Substitutions in a minibinder against a Pellino FHA domain

A phenylalanine, set between an arginine and an alanine on a strand, was the most distinctive residue of this site on the Pellino FHA domain-containing protein from Euteleostomi. Every structure and outcome below was computed, and none came from a binding experiment.

Target sequence: MFSPDQENHPAKAPVKYGELIVLGYNGSLPNGDRGRRKSRFALLKRLKANGVKPSTVHIACTPQAAKAISNKDQHSISYTLSRAQTVVVEYTHDSNTDMFQIGRSTESPIDFVVTDTVPGSQSNSDTQSVQSTISRFACRIICERNPPFTARIYAAGFDSSKNIFLGEKAAKWKTVDGQMDGLTTNGVLVMHPRNGFTEDSKPGVWREISVCGNVFSLRETRSAQQRGKMVCTLERSVVWAVTA

Starting binder, 67 residues: MEYYFELTREEFEAFLRRFRGIRQYFEFDSPDGSRLTTREAILDGRYYKLRIIYRKNGRVELRVFEE

In silico complex, binder last:
């Protein structure tokens, strides 16, 4: 439906980068949930650019030093390698991009809120809501504000303090260019259809997106057991983007 | 900075008229019958994110985030 533009002036339609549609959630659905509507999120060019890009890299030798860097009023990603070493990458404003965050949190950084569904009819009534496996700050999409309006997806979203933290046990590595990268615990997967991204495409291969937006096969990033769990949890959380 | 309001539909519509450039990014129908939307708008030259929940009883919950 309709964003009633009730201003004194007719507004021009904003540039639409694409649209996200939630196809399902992790959890049991009762038979015949036929009235349930799909959630939609329009990726519209923002009134004010809010994208970010990596800038200064710091190496902190204590947790206190790392926290001091990440407590600046600036986006950052902290990669904790050990108790004595954290790499903190600052992110600075990028006037050429818009950022959209997706997650289970209702906090202000999240643009597209994904909420849990109630489990099926077999759910125990003593249980409150079933906790979603979707992260509070699951992923982010960054769209270029000028043609060709390229959109890229990255694992993890910045929290309300503008931080992403990859703890000591998180998968992390340095790329060939010496940049840090890593994976989220729950994983962010994108399905690559066999016949390309068309309306007739058939299901294809699931690939994992890293925090810096690199694409990996699940065999590269996860064990066979982990891969089985991740695919099972995604059957109800597939999101399709349509680029305008 | 964040502000919270619980409004009637009429109060919400009056409040919303003060904003310009309203754009709706998000629409989600919750299983409890409420509808959540996210909009972006301008008031007095400042940019705001509005998170709006339309309750089944006709009340509107509004959170306003200054960007």

All substitutions were in the binder. Each mutant was built on and compared with the current lead, initially the starting design, which could not be placed confidently on the target.

Mutant 1. Once Phe26 was changed to Ser, predicted affinity was higher, and this mutant became the current lead. A defined complex emerged, with Ser26, on the binder's second strand, lying against target Phe41 and Phe112 and hydrogen bonding to the backbone of Asp111. A small polar side chain probably fitted where the ring had been too bulky.

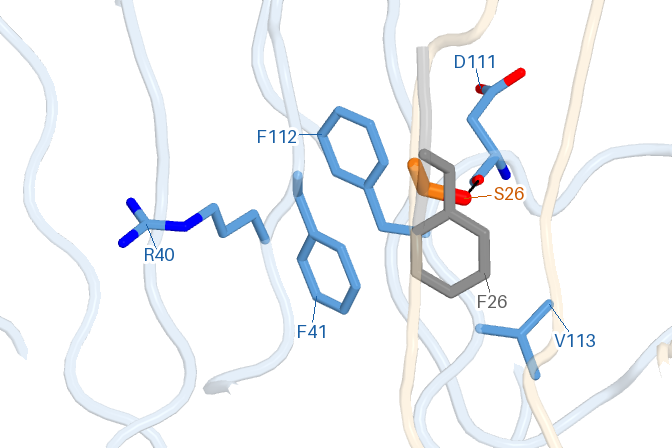
Phe26 to Ser, with the old side chain gray, the new one orange, and target residues including Phe41, Asp111 and Phe112 blue. Each close-up shows one of several predicted models, with close polar atoms joined by dashes; the text follows the consensus of the predictions, so the two can differ.

Mutant 2. With Ser26 to Tyr and Asp29 to His, modelled affinity sank far below the current lead's. No reliable binding mode remained. Tyrosine returned bulk to position 26, while histidine removed the acid, further along the strand, that had paired with target Arg37. Either could have been responsible.

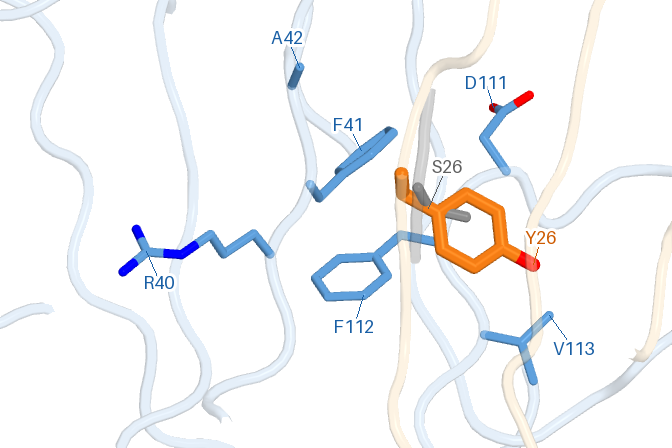
Ser26 to Tyr near target Phe41, Asp111 and Phe112.

Mutant 3. When Phe65 was changed to Leu, the binder was predicted to bind worse. Both side chains rested on target Ser108 from the fifth strand, and binder Glu40 even gained packing against target Arg46. The contacts did not explain the loss, though a broad ring may cover this loop better.

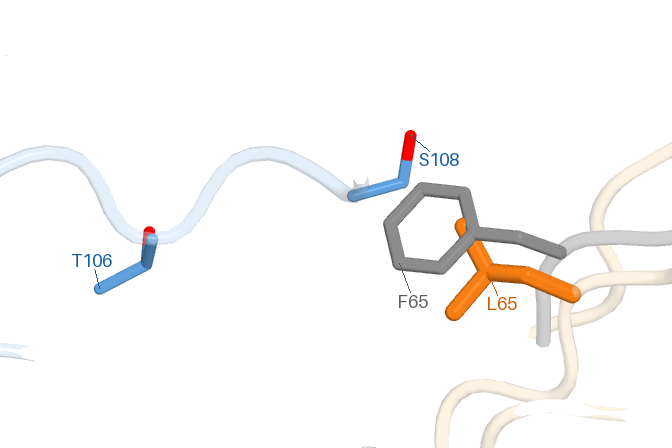
Phe65 to Leu beside target Thr106 and Ser108.

Mutant 4. Given Arg35 to Gln, the mutant was expected to roughly equal the current lead in binding, and it was not kept. Arg35, on the third strand, had sat near the like charge of target Arg37, whereas glutamine made no lasting contact. Any repulsion there seemed to cost little.

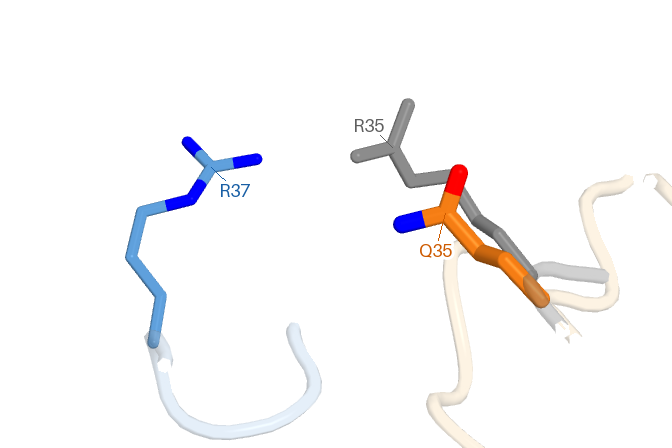
Arg35 to Gln near target Arg37.

Mutant 5. Glu40 to Arg versus the current lead: the predicted binding advantage went to the lead. Glu40, on the third strand, had formed a salt bridge with target Arg46 and packed against Leu47. The mutant's placement became uncertain, plausibly because a positive charge now faced a basic loop.

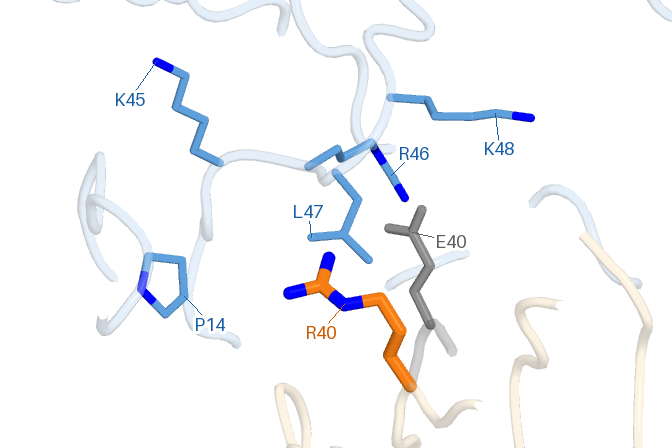
Glu40 to Arg beside target Lys45, Arg46, Leu47 and Lys48.

Mutant 6. Once Arg17 to Phe and Glu27 to Gly were in the sequence, computed affinity was far lower. The model no longer settled on a complex. Arg17, in the helix, had made no persistent target contact, but Glu27 had formed a salt bridge with target Arg37 and paired its backbone with Arg40. Glycine may have loosened the second strand, though neither substitution was tested alone.

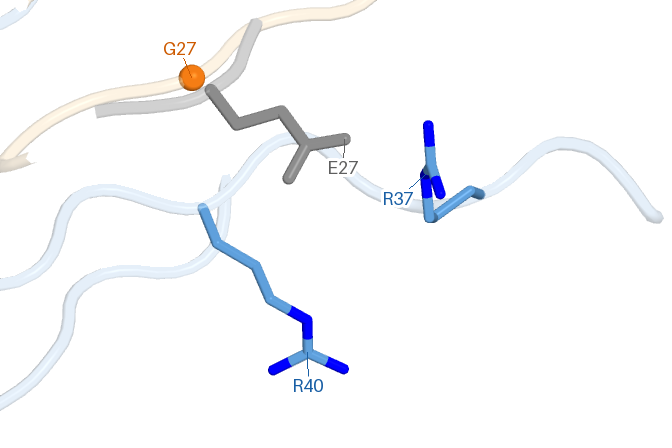
Glu27 to Gly, superimposed on the lead's pose, with target Arg37 and Arg40.

Mutant 7. With Ser26 to Lys, predicted affinity fell far below the current lead's. The binder had no dependable orientation. A long, charged side chain probably could not occupy serine's place against target Phe41 and Phe112, consistent with the poor showing of the aromatic residues there.

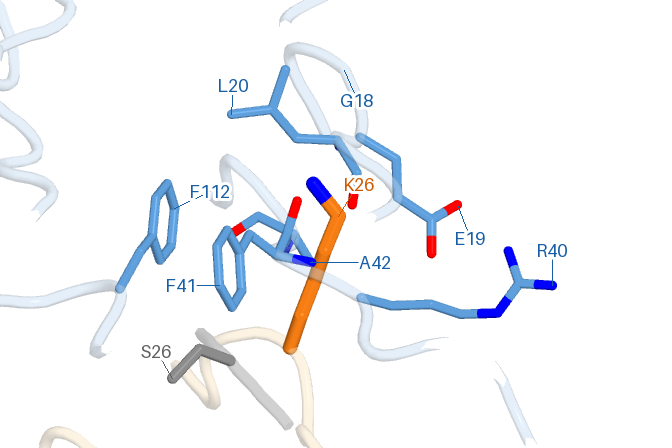
Ser26 to Lys, superimposed on the lead's pose, near target Phe41 and Phe112.

Mutant 8. When Arg35 to Phe and Phe65 to Arg were made, the binder was modelled to bind much worse. No convincing complex formed. Position 35 had tolerated glutamine, so suspicion fell on losing the ring against target Ser108, but an exposed phenylalanine at 35 could also have done harm.

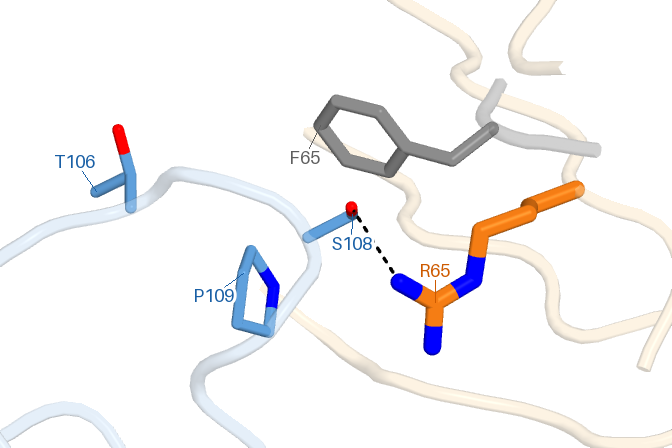
Phe65 to Arg near target Thr106, Ser108 and Pro109.

Mutant 9. Given Tyr25 to Leu, the mutant was expected to far surpass the current lead in binding, and it took over as lead. Position 25, on the second strand, kept its backbone hydrogen bond with target Ala42 and its contact with Leu44, but exchanged Phe100 for Phe41. The compact, branched side chain probably seated better on this hydrophobic patch. Binder Glu27 lost its salt bridge with target Arg37, and binder Arg35 no longer lay near that residue.

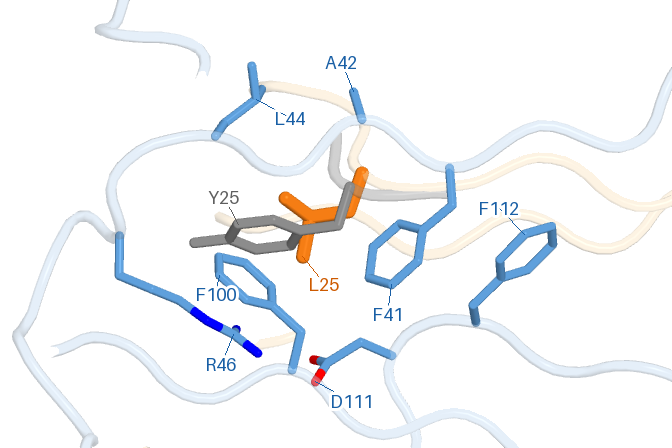
Tyr25 to Leu among target Phe41, Ala42, Leu44 and Phe100.

Mutant 10. Glu40 to Leu versus the current lead: the lead held a large advantage in predicted binding. Glutamate had paired with target Arg46, packed on Leu47 and hydrogen bonded to the Leu47 backbone. Leucine could supply neither polar interaction, which likely explained why the binder could no longer be placed reliably.

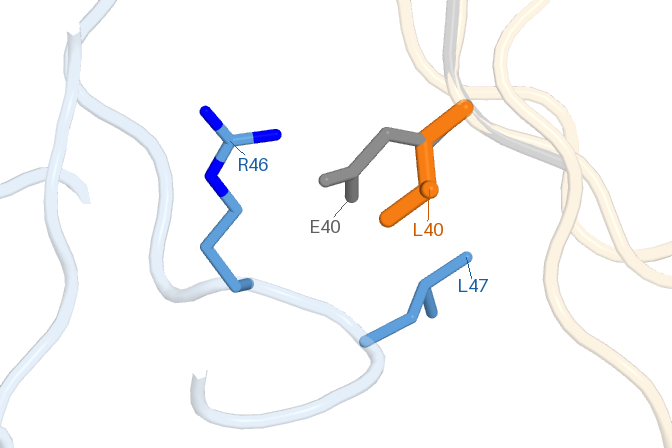
Glu40 to Leu, superimposed on the lead's pose, beside target Arg46 and Leu47.

Mutant 11. Once Tyr47 was changed to His, modelled affinity was much lower. Both rings, on the binder's fourth strand, packed against target Leu47 and Lys48, but binder Glu40 lost its hydrogen bond to the backbone of target Leu47. The smaller, more polar ring may have supported this corner less well, although the contacts hardly accounted for so large a drop.

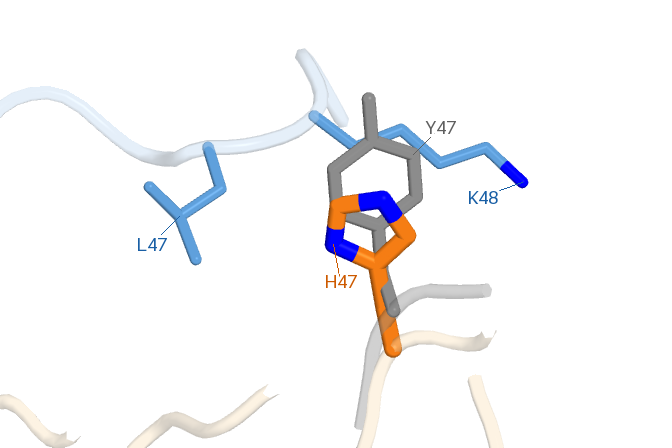
Tyr47 to His against target Leu47 and Lys48.

Mutant 12. With Ile22 to Val and Lys49 to Leu, computed affinity dropped far below the current lead's. The binding mode became unclear. Ile22, in a loop, had only grazed target Pro4 and Asp5. Lys49, on the fourth strand, had bridged to target Asp111 and hydrogen bonded to the Ser108 backbone, despite nearby Arg46. Losing its amine was the likelier cause, but was not isolated.

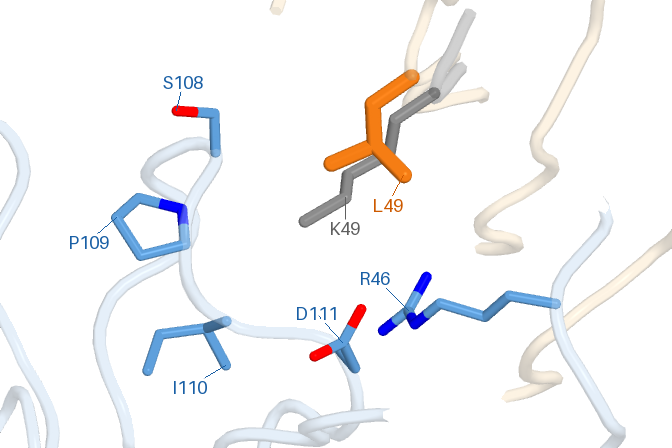
Lys49 to Leu near target Arg46, Ser108 and Asp111.

Mutant 13. When Glu27 was changed to Ala, the binder was predicted to bind about equally well, and the lead stayed. Alanine gave up a salt bridge with target Arg40 but retained the backbone hydrogen bond to it. The main chain apparently mattered more here than the charge.

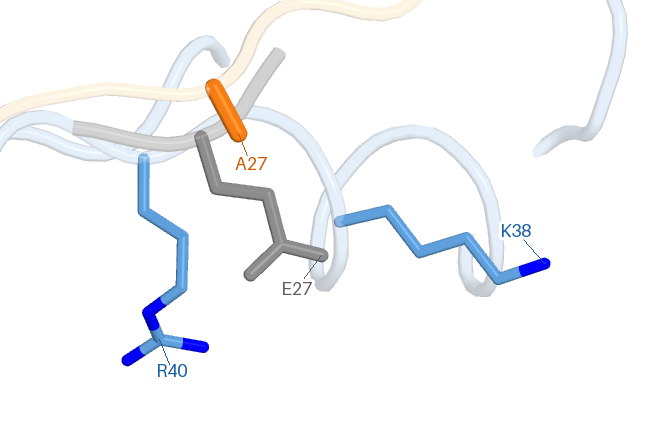
Glu27 to Ala near target Lys38 and Arg40.

Mutant 14. Given Arg9 to Tyr, the mutant was expected to roughly match the current lead in binding, and it was not carried forward. This helix position lost its contact with target Met1, while binder Glu27 and Arg35 again approached target Arg37. These peripheral contacts seemed to count for little.

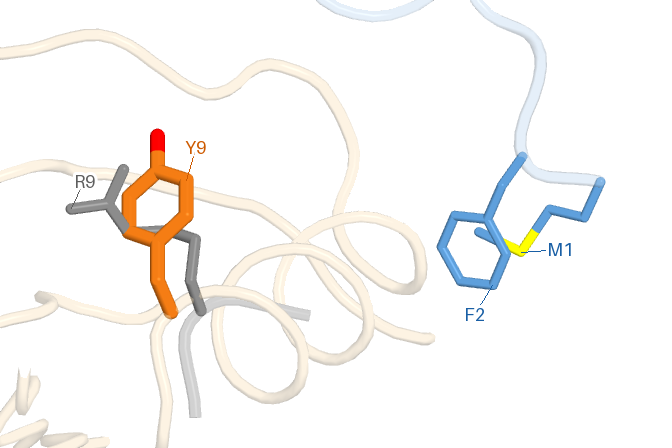
Arg9 to Tyr near target Met1 and Phe2.

Mutant 15. Glu13 to Val with Leu25 to Met versus the current lead: predicted binding favored the lead. Glu13, in the helix, had only brushed target Met1 and Phe2, and valine made no stable contact. Met25 kept target Phe41 and the Ala42 backbone bond but traded Leu44 for Asp111. Leaving Leu44 may have been costly, though the valine could have contributed.

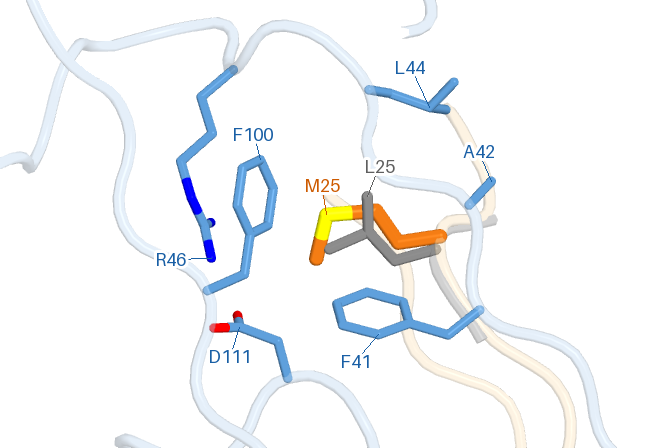
Leu25 to Met among target Phe41, Ala42, Leu44 and Asp111.

Mutant 16. Once Leu25 to Tyr and Ser26 to Gly were in place, expected affinity was lower. Tyr25 returned to target Leu44 and Phe100, the arrangement that leucine had improved on. Gly26 scarcely reached target Arg40 and Phe41 and lacked serine's bond to Asp111, and binder Arg51 lost its bond to the target Glu107 backbone. Glycine's own effect could not be separated from the reversion.

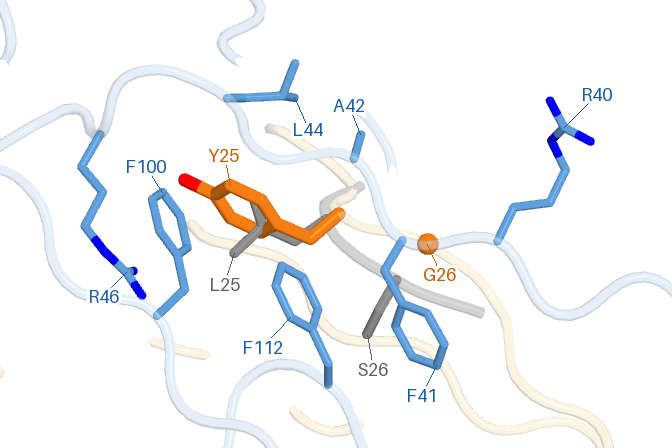
Leu25 to Tyr and Ser26 to Gly near target Phe41, Leu44, Phe100 and Phe112.

Mutant 17. With Arg23 to Gln and Phe65 to Trp, predicted affinity rose above the current lead's, and both were carried forward. Gln23, on the second strand, lost target Pro14 but still packed on Leu44 and Leu47 and hydrogen bonded to the Lys45 backbone. Trp65 stayed on target Ser108, while binder Arg51 lost contact with target Val113 and binder Arg63 its bonds to target Thr106. Less positive charge beside a basic loop, or a broader ring, could have explained the gain.

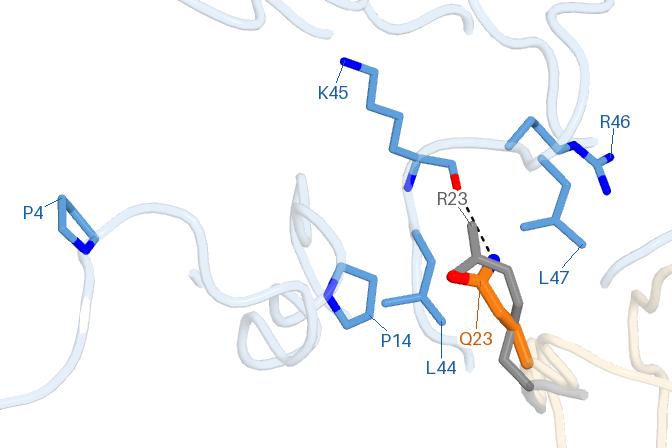
Arg23 to Gln beside target Pro14, Leu44, Lys45 and Leu47.

Mutant 18. When Glu40 to Leu was made in this new background, the binder was again predicted to bind much worse. Leu40 kept no hold on target Arg46 or Leu47, and the binder shifted. Its Gln23 left target Leu44, Lys45 and Leu47, while its Phe28 picked up target Val22, Tyr25 and Ser39. The glutamate appeared to anchor the binder's orientation.

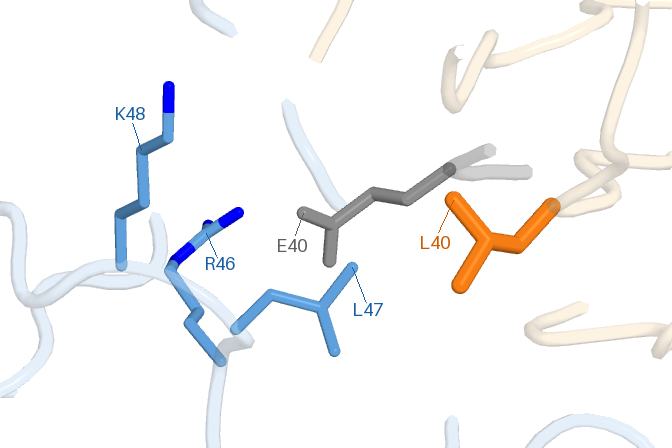
Glu40 to Leu near target Arg46, Leu47 and Lys48.

Mutant 17 was the best design overall, carrying Arg23 to Gln, Tyr25 to Leu, Phe26 to Ser and Phe65 to Trp. Its interface was confidently modelled, and its predicted binding far exceeded the starting design's.

Final binder: MEYYFELTREEFEAFLRRFRGIQQLSEFDSPDGSRLTTREAILDGRYYKLRIIYRKNGRVELRVWEE

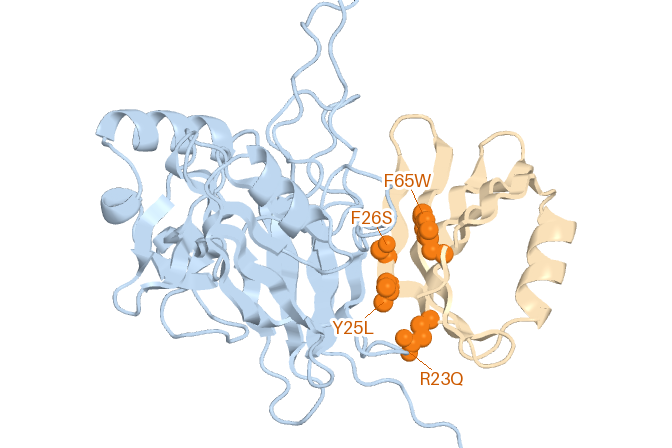
The final complex, with the target pale blue, the binder pale orange and side chains that differ from the start as orange spheres.

The predictions favored a binder strand that paired its backbone with target Arg40 and Ala42 through positions 27 and 25. They preferred leucine at 25 against target Leu44, and a small serine at 26 against target Phe41 and Phe112, bonded to the Asp111 backbone. At the target's basic loop they favored glutamate at binder position 40 for Arg46, and tyrosine at 47 for Leu47 and Lys48. An aromatic ring at 65 suited target Ser108. Lys49, paired with target Asp111, and Gln23, beside target Leu44, also belonged to the favored interface, though each was varied only alongside another substitution.

The predictions disfavored bulk at 26, tyrosine at 25, leucine or arginine at 40, histidine at 47 and leucine at 65. Positions 9, 27 and 35 each accepted a substitution with little predicted effect.